# Mutating a minibinder against Cas2

## The target and its site

The target was Cas2, a CRISPR-associated endoribonuclease from the TACK group of archaea.

Target sequence: MQYILVYDVSEDDVRNKLRRLLEDYGAKRIQYSAFTAELEEPQLMEIMQKAERLLRGVNGSLIAIPVCSKDESKRISIGRRMEETTVF

The site centred on β-strands bearing hydrophobic side chains, bordered by polar and charged residues. Against it lay the strands of a 92-residue minibinder.

Starting binder sequence: MKITIMQIGSVYLAEIKFINKLDGKKKRVTGIFMANSKRAILNGGNSYLEASFDPKTGEKKILKESFSKKISKEQFQEIFDNFLKAIKKLLN

Predicted starting complex, target first:
Amino acid sequence: MQYILVYDVSEDDVRNKLRRLLEDYGAKRIQYSAFTAELEEPQLMEIMQKAERLLRGVNGSLIAIPVCSKDESKRISIGRRMEETTVF
Amino acid sequence: MKITIMQIGSVYLAEIKFINKLDGKKKRVTGIFMANSKRAILNGGNSYLEASFDPKTGEKKILKESFSKKISKEQFQEIFDNFLKAIKKLLN
């Protein structure tokens, strides 16, 4: 299945490690903070687990969005946004 | 502000470049519109907005938000609104 992988990572070193992780699974960069990849579900889970470890202790996130699926609500997100939250 | 949108299947992915009002520096954030579920996301600068969005009517409902101190809440919301306007124009 095709995915779009969108990240937001503050630290340059961690961002580069995340990009290398995605490239190791055959992902191709399509924007500054986005990759596309053809992945099976087990490969996606491996990526998300490895990315969670990379992002532990830093401000960063990774979102995986399935393409051409009615189940876009099955998005997988990891990471933290911890400075401020406003609810309306 | 410059919004460049690409379409991948039912997903619209935007790179949004702007001048951050807090520090005067060039920044970028990512906009995502998932047309099948009518969901829009703005993500970047450790800030996040998610809304349901109907591109025919322009109606939105905020579902999730988190604001860092790197980009003001006011500017981040303005960027999101401009992204949604761009999606509405593109799809109509």

At the start, binder Ile8, Val11, Thr30, Ile32 and Met34 together covered target Ile4, Val6, Ile65 and Val67. Binder Met6 and Leu13 rested against target Ile30 and Gln31, while binder loops hydrogen-bonded to target Asp8 and Glu72.

All structures and binding effects described here were computed, not measured. Each mutant was made from, and compared with, the best design so far, called the baseline. All mutations were in the binder.

## K2E + S10N + N46G

In the K2E + S10N + N46G mutant, predicted binding was stronger than in the starting design. Binder position 2 made no lasting contact as either lysine or glutamate. Loop residue Ser10 had hydrogen-bonded to target Glu72, whereas Asn10 only grazed Cys68 and Glu72. In another loop, Gly46 gave up the asparagine's packing against target Asn59 but kept the backbone hydrogen bond to Asp8.

Glycine may have eased the turn, but the contacts did not explain the gain, and no single mutation could be credited. All three were carried into the new baseline.

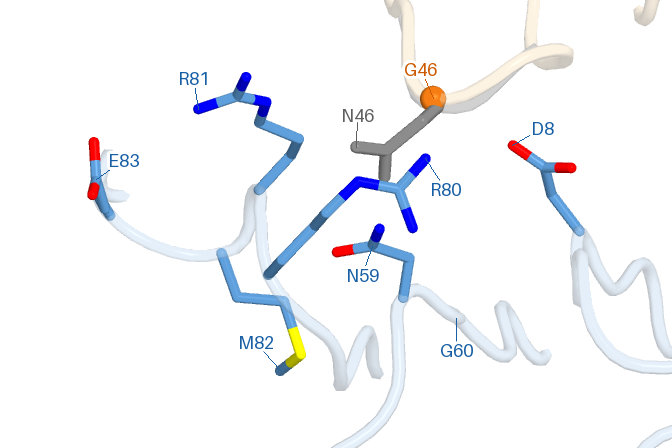
N46G near target Asp8, Asn59 and Arg81, with the old side chain in gray, the new one in orange and target residues in blue. These views use one predicted model apiece and draw its polar contacts as dashes; a bond that most other predictions lack is treated as absent in the text.

## M34E + N36K + E65V

Introducing M34E + N36K + E65V brought a predicted decline in binding. On the binder's third strand, Met34 had touched target Ile65 and Glu72, but Glu34 reached only Ile65. Lys36 lost the asparagine's faint contacts with target Ser69 and Glu72, and position 65 stayed out of contact. The binder shifted, and its Ser37 lost its hydrogen bonds to Glu72. A carboxylate beside a hydrophobic patch was a plausible, though unisolated, cause.

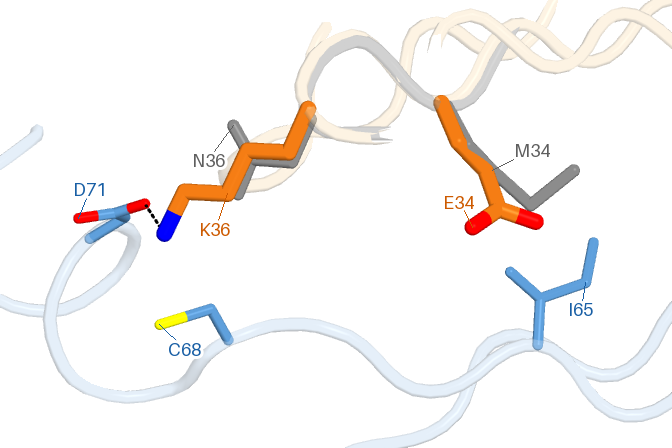
M34E and N36K with target Ile65, Cys68 and Asp71.

## V11T

Per the model, binding after V11T moved sharply downward. Both side chains, on the binder's second strand, lay against target Ile4, although binder Ser37 lost a hydrogen bond to Glu72. Threonine has nearly valine's shape but replaces a methyl with a hydroxyl. The likely penalty was burying that polar group against a hydrocarbon that could not hydrogen-bond with it.

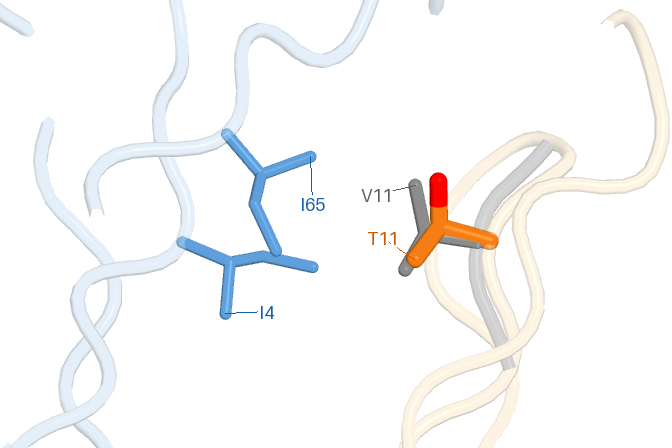
V11T with target Ile4 and Ile65.

## E15L

For E15L, the binding outlook was likely very negative. Glu15, further along the same strand, had only brushed target Gln31 and Tyr32, yet with leucine the complex could not be modelled reliably. Such light contacts did not explain so large an effect; perhaps this position needed a polar side chain.

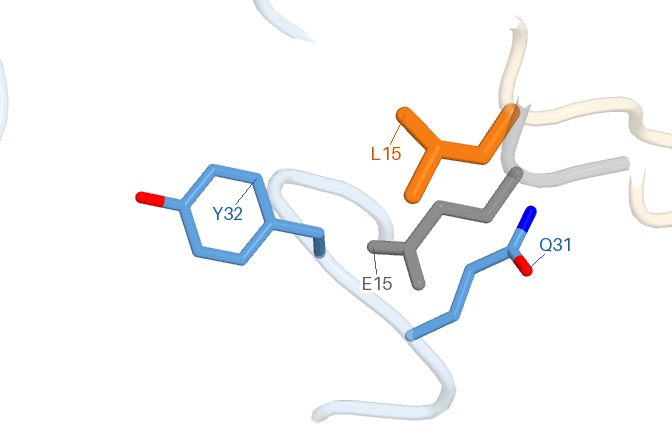
E15L with target Gln31 and Tyr32.

## G46Q

The G46Q mutant was predicted to bind far more weakly than the baseline. Gln46 lay against target Asn59 and hydrogen-bonded to it, and binder Asn43 gained contact with Ile63, but the backbone bond to Asp8 disappeared. Glycine and the original asparagine had both supported that bond. Both readily adopt turn conformations that strain other residues, suggesting that loop geometry outweighed the added contacts.

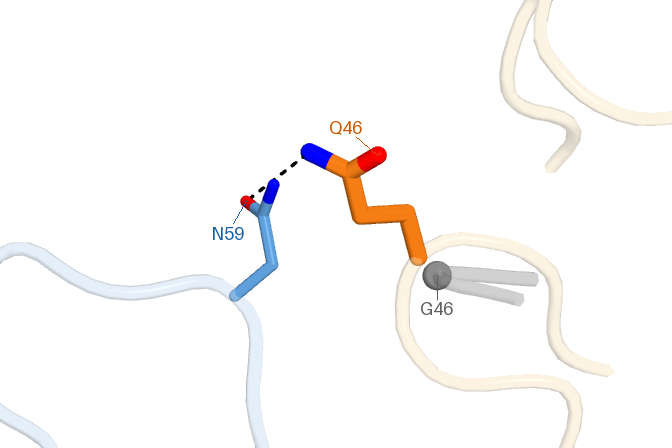
G46Q with target Asn59.

## E15T

With E15T came a computed decline in binding, even though Thr15 formed a hydrogen bond to target Gln31 where glutamate had hardly made contact. The loss was smaller than with leucine, consistent with a preference for polarity, but glutamate's advantage remained unexplained.

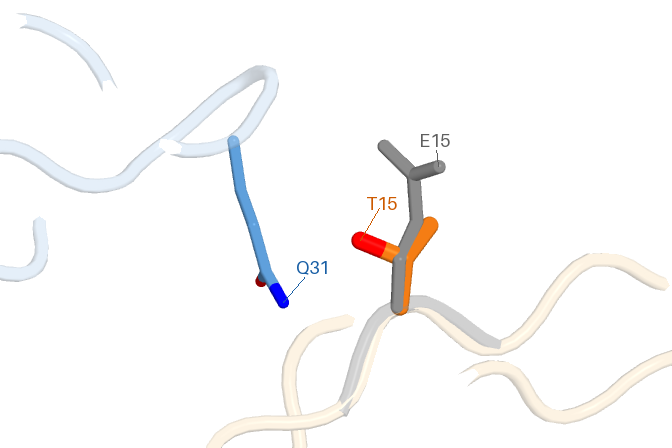
E15T with target Gln31.

## S37H

Modelled binding after S37H moved neither up nor down. Loop residue Ser37 had hydrogen-bonded to target Glu72. His37 instead bonded to the backbone of target Ser69 and leaned on Lys70, Asp71 and Glu72, while binder Arg39 also reached Glu72. One set of contacts apparently replaced another of similar value, and serine was retained.

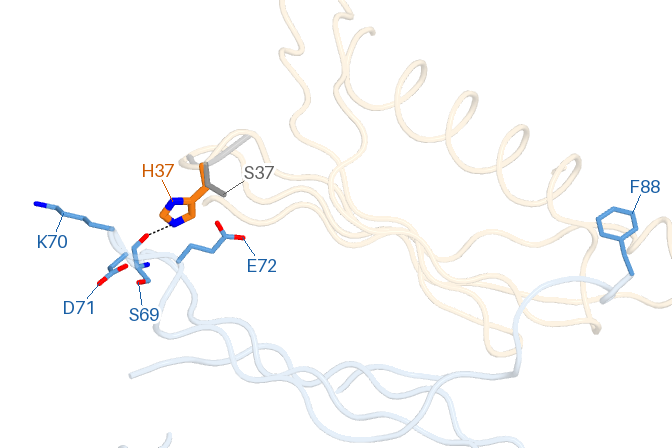
S37H with target Ser69, Lys70, Asp71 and Glu72.

## V11L + E15L + M34I

The forecast for V11L + E15L + M34I was a steep loss of binding, and no dependable complex emerged. Val11 and Met34 had covered target Ile4 and Ile65, and their replacements kept the hydrophobicity but changed the shape. Since E15L alone had been similarly disruptive, those two substitutions could not be judged.

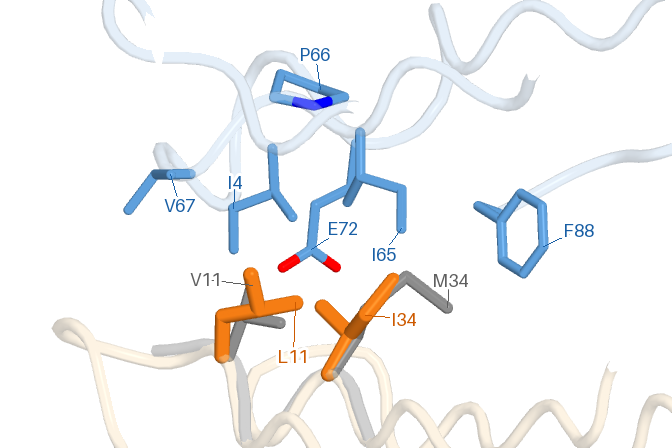
V11L and M34I with target residues including Ile4, Ile65 and Val67.

## N10S + M34F + R39E

In the N10S + M34F + R39E mutant, expected binding was far weaker, with no trustworthy placement of the binder. Position 10 reverted to its starting serine, and Arg39 had lacked a stable target partner. A rigid phenyl ring may have fitted poorly where flexible Met34 had met target Ile65 and Glu72, but this was not tested alone.

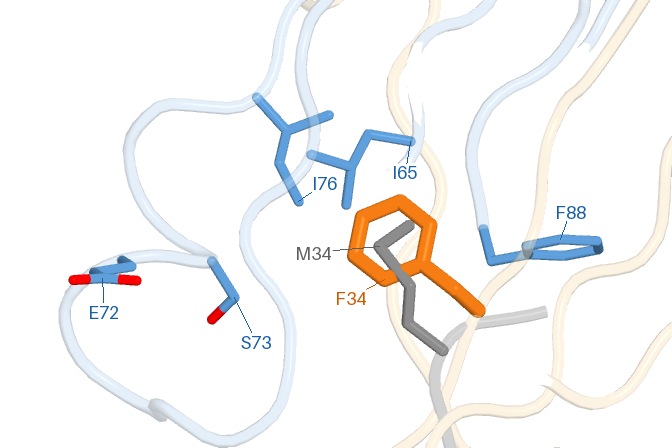
M34F with target residues including Ile65, Glu72 and Ile76.

## N10A + R39Q + E50R

Introducing N10A + R39Q + E50R lowered predicted binding. None of the new side chains held a target contact. Glu50, on the fifth strand, had formed a salt bridge with target Arg75, and reversing its charge removed that attraction, possibly contributing to the loss. The binder also moved: its Asn43 gained target Ile63, while Ser37 lost its bonds to Glu72.

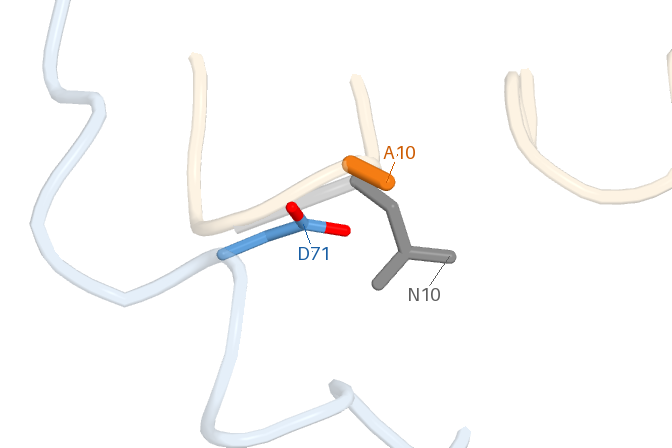
N10A with target Asp71.

## N36E + E65I + S66Q

After N36E + E65I + S66Q, computed binding fell steeply, and the binder's position became uncertain. Asn36 had only skimmed target Ser69 and Glu72, Ser66 had skimmed Arg81, and Glu65 had no regular partner. Glu36 might have been repelled by target Glu72, but these sparse contacts could not establish a cause.

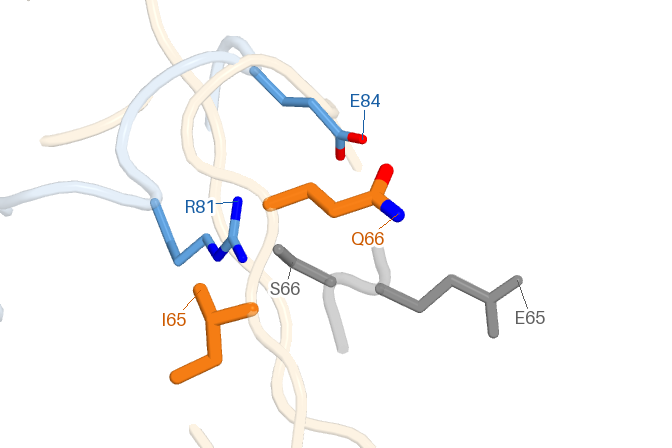
S66Q and E65I with target Arg81 and Glu84.

## E65D

The outlook for E65D was likely neutral. Neither acid, on the binder's sixth strand, engaged the target consistently. Shortening the side chain while keeping its charge seemed to cost nothing, although the binder shifted. The baseline kept glutamate.

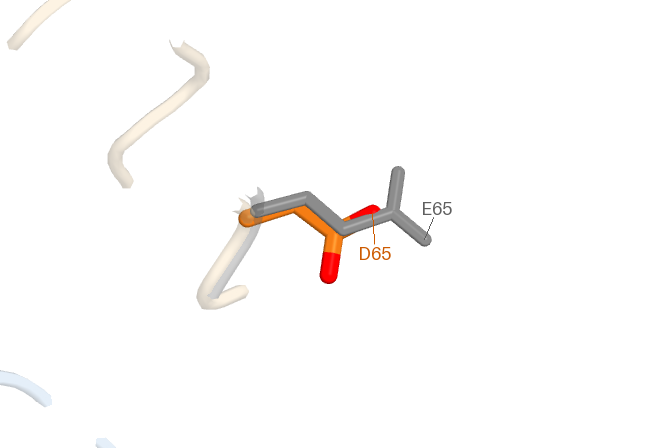
E65D, with no target residue near enough to be drawn.

## I41W + Y48K + E65A

The I41W + Y48K + E65A mutant had much weaker predicted binding than the baseline. Trp41 lost the isoleucine's slight contact with target Arg75. Tyr48 had grazed target Ile63 and Arg75, whereas Lys48 only grazed Ser61, and position 65 remained uninvolved. In the shifted complex, binder Glu15 gained a backbone bond to target Gln31 and Ser37 lost one to Glu72. Added bulk or positive charge near Arg75 may have disturbed the fit.

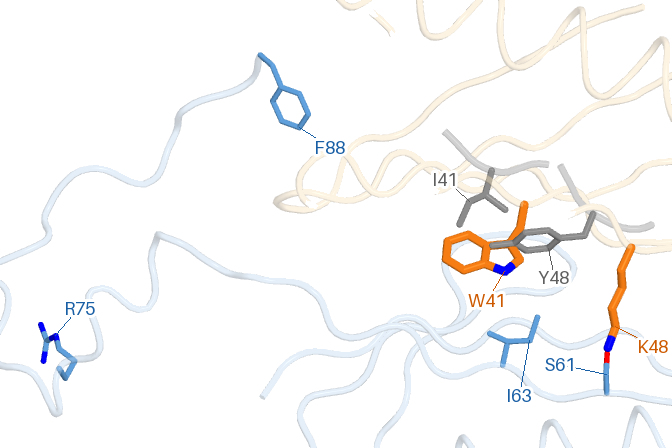
Y48K and I41W with target Ser61, Ile63, Arg75 and Phe88.

## Y48F

Introducing Y48F gave no appreciable change in modelled binding. The binder moved, and Phe48 still brushed target Ile63 but no longer Arg75. The tyrosine hydroxyl therefore appeared dispensable, though its removal earned no place in the baseline.

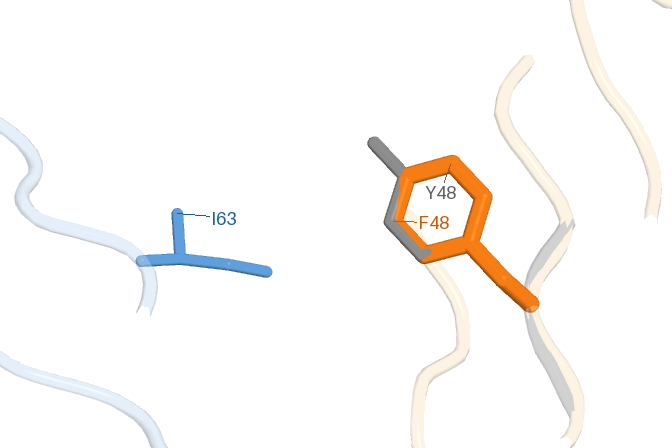
Y48F with target Ile63.

## G46M + E50A + S66D

Per the model, G46M + E50A + S66D sent binding far downward, leaving no reliable complex. The mutations altered the turn bonded to target Asp8, removed the charge paired with Arg75 and changed a marginal neighbour of Arg81. The result fitted the earlier sensitivity of position 46 without isolating it.

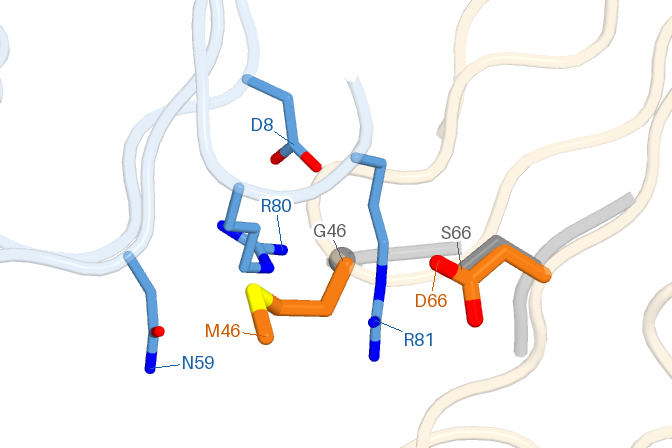
G46M and S66D with target Asp8, Asn59, Arg80 and Arg81.

## N43L

For N43L, the binding outlook was likely positive. Asn43, on the fourth strand, had hovered near target Val6, Tyr7, Asp8, Ser61 and Ile63. Leu43 settled against Val6 and Asp8, probably extending the hydrophobic core with a nonpolar side chain of similar size.

The binder shifted, bringing its Gln7 onto target Ile76, while Met34 and Ser37 let go of Glu72. Those Glu72 contacts thus appeared expendable, and this mutant became the baseline.

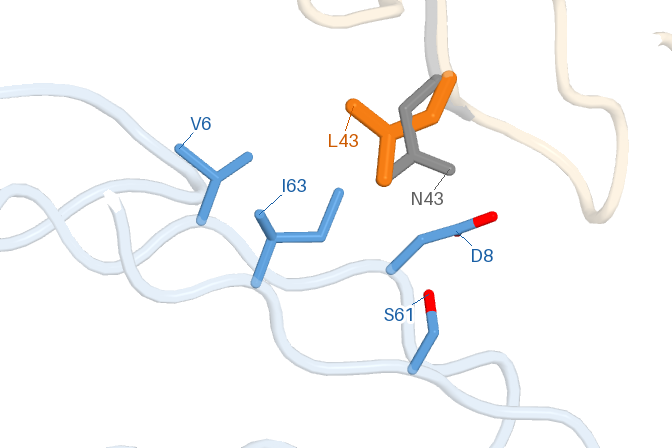
N43L with target Val6, Asp8, Ser61 and Ile63.

## K69N

In the K69N mutant, predicted binding was about as strong as in the baseline. This loop position had no persistent target contact before or after. The binder nevertheless shifted, restoring the Met34 and Ser37 contacts with target Glu72 and losing that of Gln7 with Ile76. The two arrangements seemed roughly equivalent, and lysine stayed.

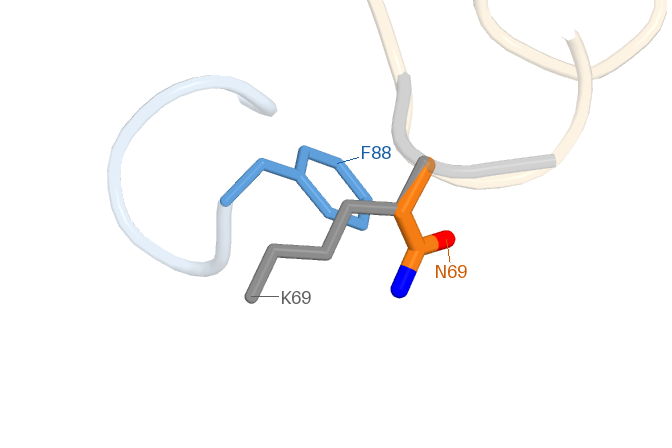
K69N with target Phe88.

## Q7I + L13S + R28W

Introducing Q7I + L13S + R28W produced a large predicted decline in binding. Ile7 lost the glutamine's contact with target Ile76, while Trp28 lay against Tyr32 as arginine had. Ser13 kept the backbone bond to target Gln31 and added another hydrogen bond, but surrendered leucine's packing on Ile30 and Gln31.

With the binder displaced, its Thr4 bonded to target Gln31, Glu15 bonded to the Tyr32 backbone and Val11 reached Val67. These gains did not compensate, possibly because hydrophobic cover had been lost at position 13. The mutant was discarded.

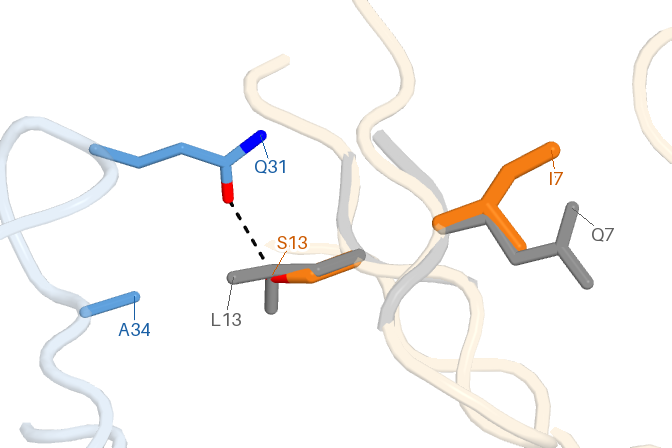
L13S and Q7I with target Gln31 and Ala34.

## The resulting design

The best design carried K2E + S10N + N43L + N46G. It was predicted to bind better than the start, with a confidently modelled interface.

Final binder sequence: MEITIMQIGNVYLAEIKFINKLDGKKKRVTGIFMANSKRAILLGGGSYLEASFDPKTGEKKILKESFSKKISKEQFQEIFDNFLKAIKKLLN

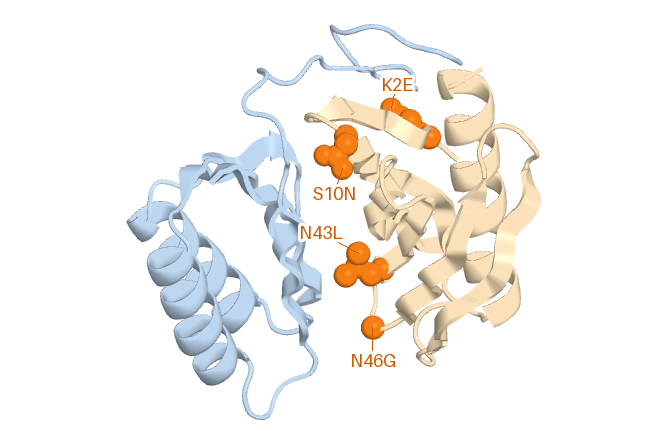
The final complex, with the target in pale blue, the binder in pale orange and side chains that differ from the start as orange spheres.

## What this target wants from a binder

The predictions favored hydrophobic cover over target Ile4, Val6, Ile65 and Val67, supplied largely by binder Ile8, Val11, Ile32, Met34 and Leu43, alongside Thr30. Single mutations gave the clearest evidence: valine outperformed threonine at 11, and leucine outperformed asparagine at 43. Binder Met6 and Leu13 covered target Ile30 and Gln31, with Arg28 against Tyr32.

The favored design also kept backbone hydrogen bonds from binder Leu13 to target Gln31 and from Gly45 and Gly46 to Asp8. Glutamate fared best at binder position 15, while contacts with target Glu72 were negotiable.

The predictions argued against a hydroxyl at 11, glutamine at 46, and leucine or threonine at 15. More tentatively, they discouraged replacing Leu13, Met34 or Glu50, which were changed only in combinations. Extra hydrogen bonds did not by themselves improve predicted binding.